# Fitting a nanobody to the lipoprotein LptE

A site that combines exposed backbone, hydrophobic side chains and charged groups poses a problem of balance. A binder must cover the nonpolar surface while replacing the hydrogen bonds that polar groups lose when water is displaced. LptE, the LPS-assembly lipoprotein, here from Burkholderiales, presents such a site where a loop runs into a strand beside a helix.

Target sequence: MRAHFPSFARACAALLLTTTLATTLTACGFHLRGSDGAYNMPFSSIYLAFPDTSPLGNELKRNLRAGDKVVIAPKPEGAQARFEVLSEARNKAILSLNNLGRVREYLLSYTLVFQVRDATGNLLLGPTEITLRRNLAFSEEALLAKEGEEALLYRDMQSDLVQQIMRRLAALKAQ

Starting nanobody: EVQLVESGGGLVQAGGSLRLSCVASGIDISYDTLAWYRQPPGNERDWVATIGETSILYADSVKGRFTVSRDNAKNTLYLQMNSLEPEDTATYYCWDEDYDIWGQGTLVTVSS

A model of the two together, with the target as the first chain:
């Protein structure tokens, strides 16, 4: 009596199914999109109209260069894209007061208005405003620590702004 | 669900006026960067106007004739179009840049 053949056939089928599932998972390639090429830019060259000393401009350059697919043009002539800053501003405003009428919180903001042109001067992206905000709790007893925290919040907003710029550049129509 | 719905398009004589509306649902647009774009027949979409938290900007071709505004109580973006010309004939789209969401558009036809 060979009753174990059906059980053996089920075990083999189950093993084959698990092996096939495992190989299909590995064979499908678990390359997450964006993990090794976060942005596919629709241009190969870009001019960035920032002053050479601009922290925002320098961070944006570093992020664009990290992809190895985009050349930062030294001049606007011949660049496939031209990134133009219309305004850049940081602001610190009182958000709330305590019971003594002293500042409890500041609202920090960072605003960029920019546009993108193609090589012929036509707008690829019309004027766009990005405004970022962070709350800063204030204490007179910790003024030096709060100045350090303020600087970190502005650096965090700048990094966030660069990532938001990168997304918008990647969404441009190819030229 | 987040939606932008344009309305107010139609046929108008040259020199006339129209007011376009863009009603948002599912989001609060009060602090968003919003824009109007238009697509003339057979052409690519062109930028018309932008209203952000701190800025309002217009394309040179519409400056002085068009006014962009928002009504936060109605969650609505507007485009007031005056002194319309046949070259203003297009499908007009509103765009919320913060959410990267477009309306479906409203057709404006300016006859001579």
């Amino acid at each position: 009596m060979r009753a174990h053949f059906p059980s053996f056939a089920r075990a083999c089928a189950a093993l084959l199914l698990t092996t096939t599932l495992a190989t299909t998972l590995t064979a499908c390639g678990f390359h997450l999109r964006g993990s090794d090429g976060a942005y596919n830019m629709p241009f190969s060259s870009i001019y960035l109209a920032f002053p050479d000393t601009s922290p925002l401009g320098n961070e944006l350059k570093r992020n664009l260069r990290a992809g190895d697919k985009v050349v930062i043009a030294p001049k606007p002539e011949g660049a496939q894209a031209r990134f133009e800053v219309l305004s850049e501003a940081r602001n610190k405003a009182i958000l709330s007061l305590n019971n003594l009428g002293r500042v409890r919180e500041y609202l920090l903001s960072y605003t960029l208005v920019f546009q993108v042109r193609d090589a012929t001067g036509n707008l690829l992206l019309g004027p766009t405003e990005i405004t970022l905000r962070r709350n800063l709790a204030f204490s007179e007893e910790a003024l030096l620590a709060k100045e350090g925290e303020e600087a970190l919040l502005y650096r965090d907003m700048q990094s966030d702004l660069v990532q938001q710029i990168m997304r918008r550049l990647a969404a441009l129509k190819a030229q | 669900e987040v939606q932008l719905v344009e309305s107010g398009g139609g046929l108008v004589q040259a020199g006339g006026s129209l007011r376009l509306s863009c009603v948002a649902s599912g989001i609060d647009i009060s602090y968003d960067t919003l824009a109007w774009y238009r697509q003339p027949p057979g052409n690519e979409r062109d930028w018309v106007a932008t209203i952000g938290e701190t800025s309002i900007l217009y394309a040179d071709s519409v400056k002085g004739r068009f006014t962009v505004s928002r009504d936060n109580a109605k969650n609505t973006l507007y485009l007031q179009m005056n002194s319309l010309e046949p070259e203003d004939t297009a499908t007009y789209y509103c765009w919320d840049e913060d959410y990267d969401i477009w309306g479906q558009g409203t057709l404006v036809t300016v006859s001579s």

All structures and binding effects described here are computed, not measured. Numbering is sequential along each chain, with no antibody scheme, and residues belong to the nanobody unless marked as the target's.

Initially, CDR1 and CDR2 lie along target P127 to E129, framework residues Y37 and W47 meet the adjoining loop, and CDR3 reaches target L125 and R168. Each round modifies the best design so far, called the baseline.

## Round 1: Y99->N

Y99 in CDR3 has no persistent contact with the target. Replacing it with asparagine is predicted to improve binding, and N99 enters the baseline. It makes no lasting contact either, so the contacts do not explain the gain.

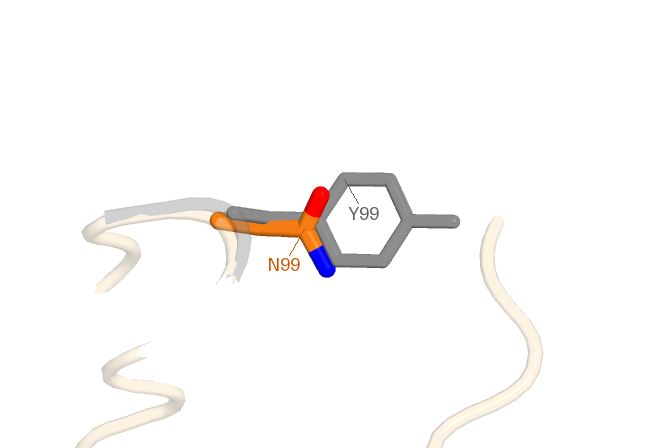
Y99->N, with no target residue near enough to draw; close-ups show old side chains in gray, new ones in orange and target residues in blue. Dashes in these pictures mark polar contacts in a single prediction; the discussion ignores those that don't recur across predictions.

## Round 2: Y31->V/S55->D

Y31 in CDR1 grazes target R133, while S55 in CDR2 hydrogen-bonds to target E129 through both backbone and side chain. Predicted affinity falls sharply, and the baseline stands. The model finds no reliable placement for the variant. Repulsion between D55 and target E129 is plausible, although losing the tyrosine may also matter.

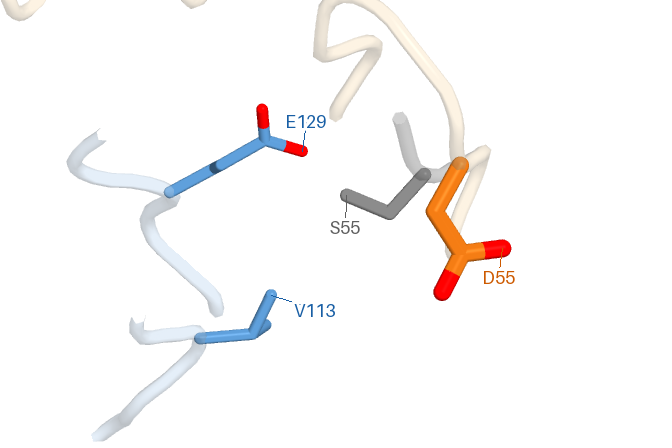
S55->D, overlaid on the baseline pose, with target V113 and E129.

## Round 3: T50->E/G52->D

In CDR2, T50 rests against target P127 and hydrogen-bonds to its backbone, and G52 brushes target E129. The variant is far less likely to bind, by the model, and is dropped. Its docking is uncertain, but two added carboxylates near a target glutamate probably bring both repulsion and a desolvation cost.

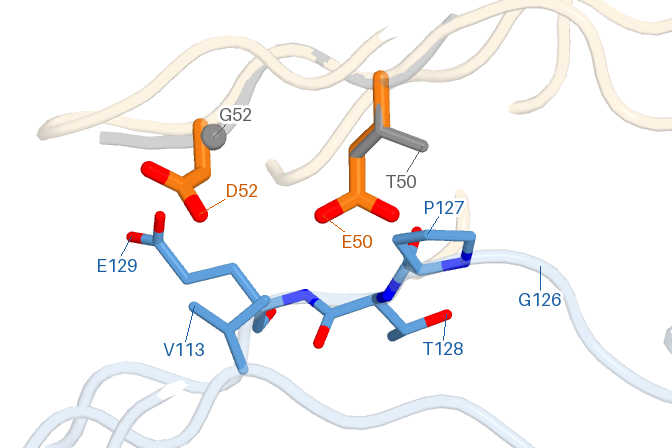
T50->E/G52->D, overlaid on the baseline pose, with target V113 and G126 to E129.

## Round 4: T50->G/T54->S

Both substitutions trim threonines: T50, against target P127, and T54, hydrogen-bonded to target E129. The pair is expected to reduce affinity greatly and is not kept. No dependable complex emerges. Serine retains a hydroxyl whereas glycine removes the whole side chain, making position 50 the likelier cause, though the effects are not separated.

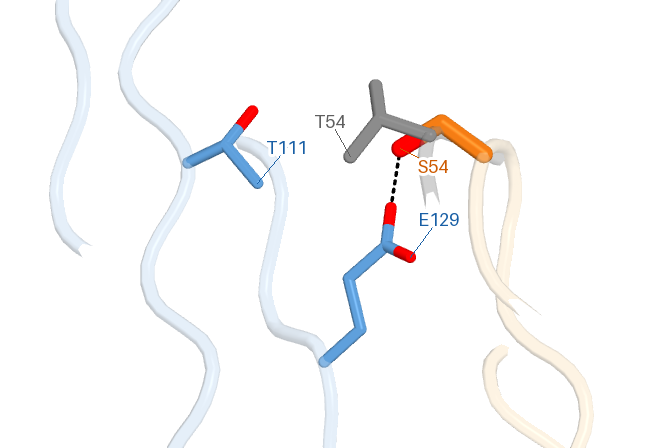
T54->S with target T111 and E129.

## Round 5: G52->L/L57->M

G52 lies at the fringe of target E129, and in the baseline L57 of CDR2 covers target V113 and P127. This variant comes out far behind in the prediction and is discarded, with no trustworthy pose. Leucine may not fit where glycine sits, or flexible methionine may cover the hydrophobic patch less well.

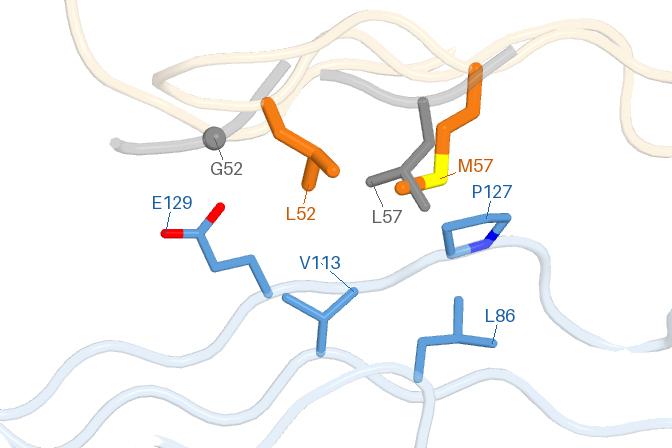
G52->L/L57->M with target L86, V113, P127 and E129.

## Round 6: G52->R/T54->V

Both original residues face target E129, G52 loosely and T54 through hydrogen bonds. The substitutions are predicted to impair binding severely, leaving the baseline unchanged. The binding geometry is unresolved. Arginine could in principle pair with the glutamate, but may be too bulky here, and valine lacks threonine's hydrogen-bonding hydroxyl.

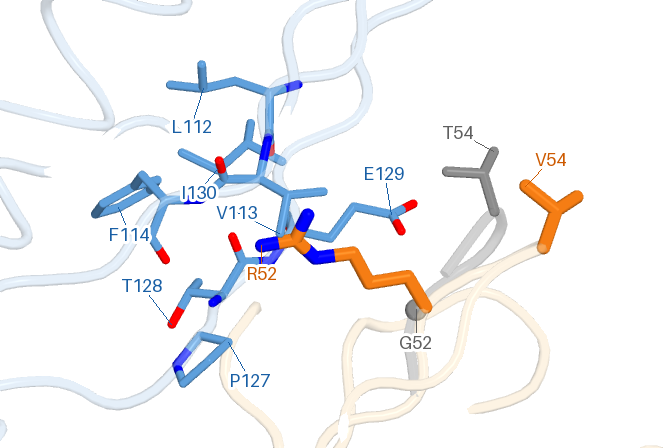
G52->R/T54->V, overlaid on the baseline pose, with target L112 to F114 and P127 to I130.

## Round 7: E97->I

E97 in CDR3 lies against target T128 and R168, forming a salt bridge with the arginine. With isoleucine, predicted affinity falls steeply, so the baseline keeps E97. The model cannot place the variant reliably. The likely cost is a lost charge pair with nothing to compensate for it.

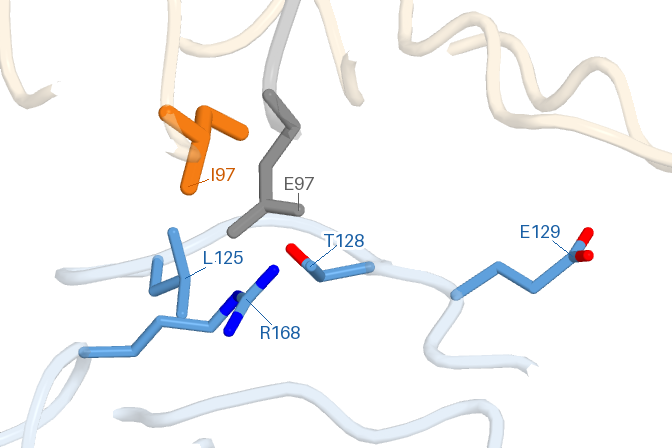
E97->I with target L125, T128, E129 and R168.

## Round 8: G52->P/S55->G

G52 skims target E129, and S55 hydrogen-bonds to it. By the model, the double variant is much less likely to bind, and it is set aside without a settled pose. Proline restricts the backbone while glycine loosens it and removes a hydroxyl, so either could disturb how CDR2 meets the strand.

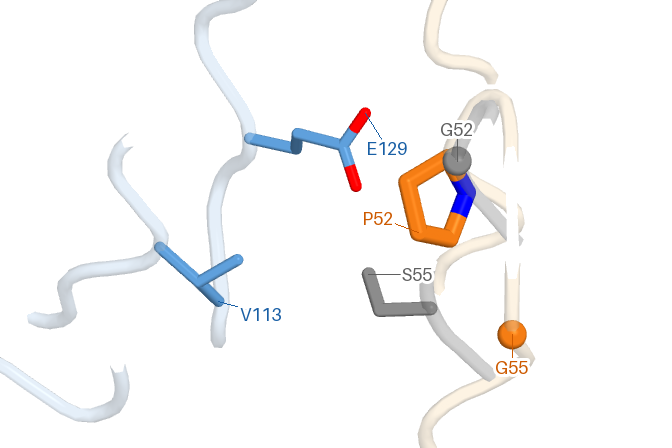
G52->P/S55->G with target V113 and E129.

## Round 9: G52->K/S55->Y

The same two small neighbors of target E129 now receive large side chains. A large drop in affinity is expected, and neither substitution is retained. No convincing complex is found. Crowding may outweigh any attraction between lysine and the target glutamate.

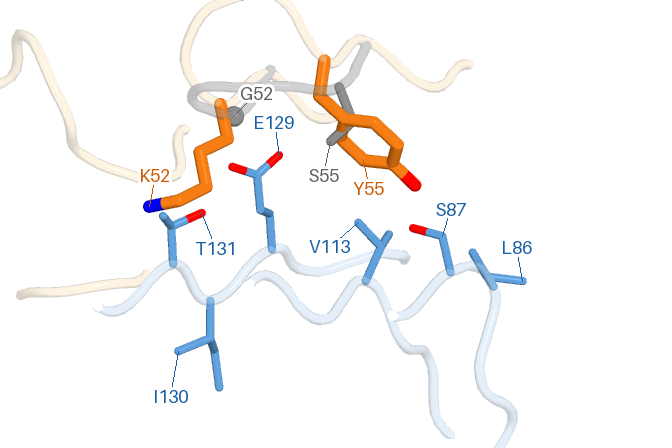
G52->K/S55->Y, overlaid on the baseline pose, with target L86, S87, V113 and E129 to T131.

## Round 10: L57->Y/E97->I

L57 covers target V113 and P127, while E97 touches target T128 and forms the salt bridge to target R168. Together the substitutions are predicted to improve binding, and both join the baseline.

Y57 covers the same patch as leucine did, and I97 leans on target R168. The nanobody shifts: Y37 gains a hydrogen bond to the backbone of target L124, and E44 approaches the like-charged target D118. T33 loses its hydrogen bond to the backbone of target E129, and T50 loses its hold on target P127.

This variant differs from that of round 7 only by Y57, so the tyrosine accounts for the reversal when I97 is present. Its broad ring may support a pose that depends less on the E97 salt bridge. Whether I97 itself helps remains unknown.

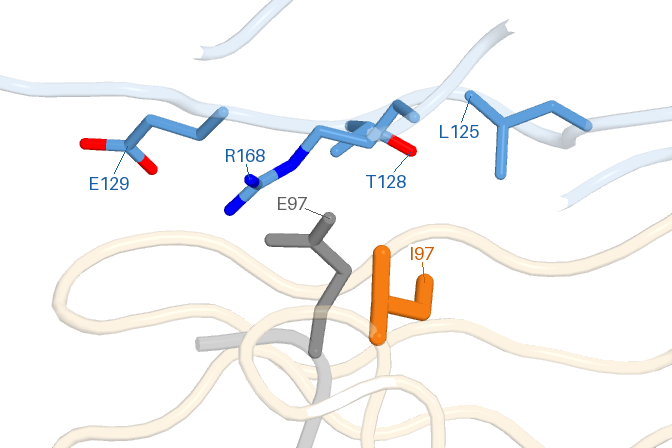
E97->I with target L125, T128, E129 and R168.

## Round 11: E53->H/D100->N

E53 in CDR2 forms a salt bridge with target R133, and D100 in CDR3 touches A171 on the target helix. The variant comes out behind in the prediction and is not adopted. H53 has no stable partner, N100 still meets target A171, and I97 parts from target R168. Losing the salt bridge is a plausible cause, but either substitution could contribute.

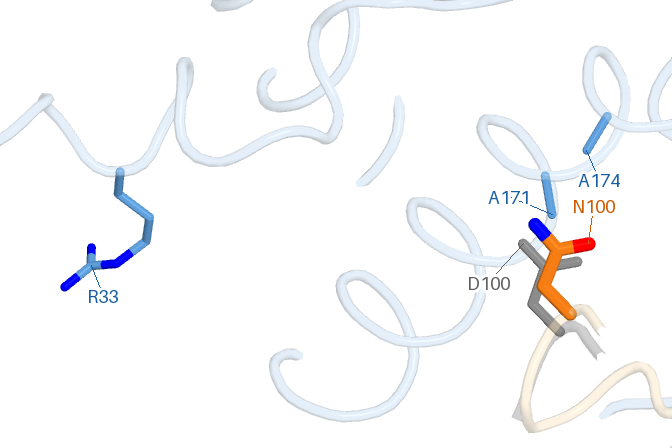
D100->N with target R33, A171 and A174.

## Round 12: D100->S

Here D100, against target A171, changes alone. Serine is expected to reduce affinity, so aspartate stays. S100 preserves that contact, but I97 again separates from target R168. Both neutral replacements share this pattern, suggesting that aspartate helps position CDR3 or complements nearby positive charge.

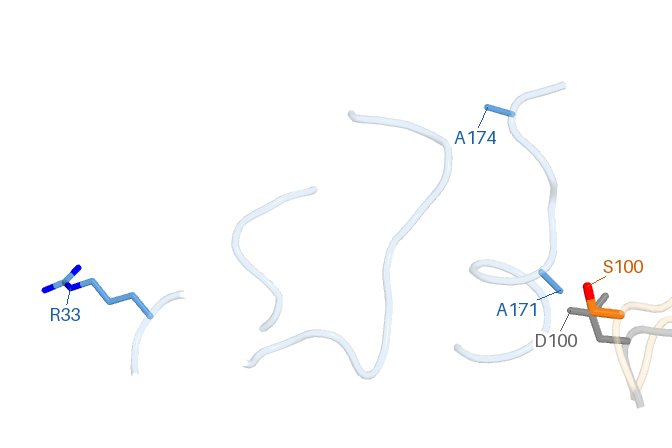
D100->S with target R33, A171 and A174.

## Round 13: Y57->R

The ring of Y57 lies over target V113 and P127. Arginine is predicted to impair binding greatly and is rejected. No reliable pose remains, probably because a flexible, charged side chain is a poor cover for this nonpolar patch.

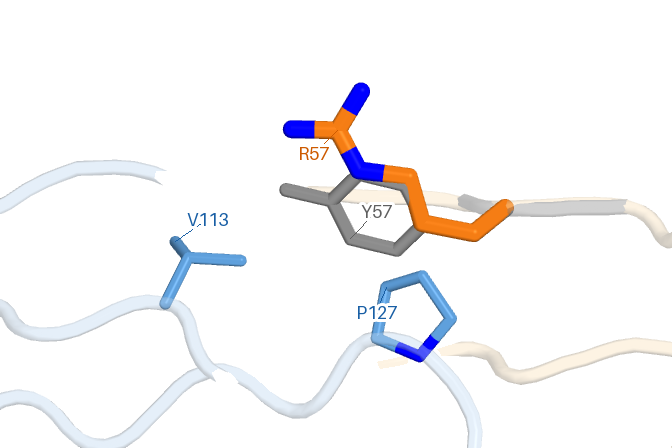
Y57->R, overlaid on the baseline pose, with target V113 and P127.

## Round 14: T33->H/Y57->F

T33 in CDR1 now only grazes target T128 and E129, while Y57 covers target V113 and P127. Predicted affinity rises, and the pair is carried forward.

H33 sits against target T128 and hydrogen-bonds to target R168 and the backbone of target E129. F57 keeps the hydrophobic patch and also reaches target E129. Elsewhere, the R45 backbone bonds to target N122, W95 gains contact with target A171, and I97 leaves target R168. S55 trades a hydrogen bond to target E129 for packing. Histidine may help by linking strand and helix, but its share cannot be separated from phenylalanine's.

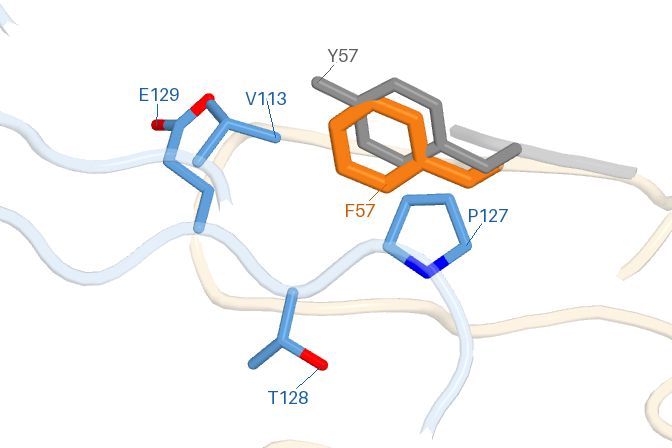
Y57->F with target V113, P127, T128 and E129.

## Round 15: F57->H/D100->T

F57 contacts target V113, P127 and E129, and D100 contacts target A171. The model rates the variant far less likely to bind, and the baseline holds. Its placement is uncertain. A smaller, more polar ring probably suits the patch poorly, and removing the aspartate may add to the cost.

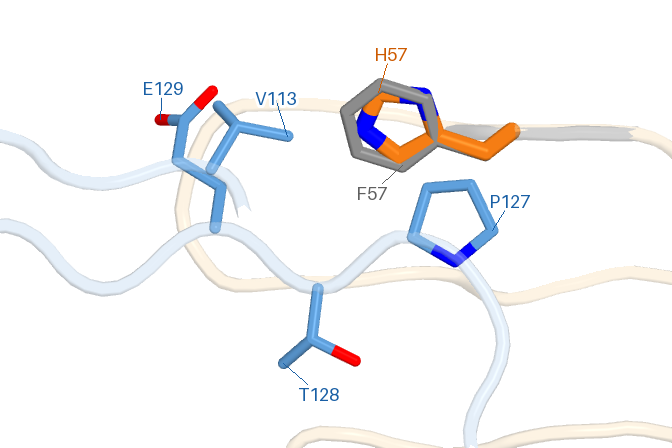
F57->H, overlaid on the baseline pose, with target V113, P127, T128 and E129.

## The resulting design

The best design is that of round 14, carrying T33->H/L57->F/E97->I/Y99->N. It comes out far ahead of the start in the prediction, with a confidently modelled interface.

Final sequence: EVQLVESGGGLVQAGGSLRLSCVASGIDISYDHLAWYRQPPGNERDWVATIGETSIFYADSVKGRFTVSRDNAKNTLYLQMNSLEPEDTATYYCWDIDNDIWGQGTLVTVSS

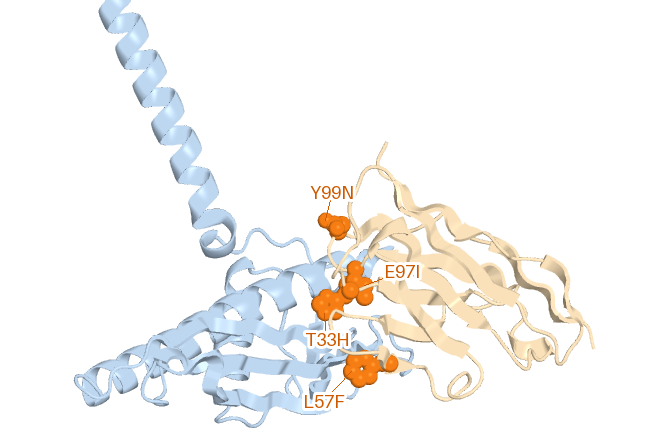
The final complex, with the target in pale blue, the nanobody in pale orange and side chains that differ from the start as orange spheres.

## What this target wants from a binder

The predictions favor phenylalanine or tyrosine at position 57, over target V113 and P127. Alongside F57, they favor histidine at 33, hydrogen-bonding to both strand and helix. W47, W95 and I97 supply hydrophobic cover for the target loop around L123 and L125, while Y37 bonds to its backbone.

Around this core, the favored design pairs E53 with target R133 and D98 with target R168, and keeps aspartate at 100. Asparagine is preferred to tyrosine at 99 despite having no steady contact.

The predictions argue against arginine, and possibly histidine, at 57, and against replacing E97 with isoleucine without a supporting change. They also favor leaving T50, G52, T54 and S55 intact. These were changed only in double variants, so individual requirements remain uncertain, but every such variant fares far worse in the model. Small, neutral residues that preserve the existing hydroxyls appear the safest choice beside target E129.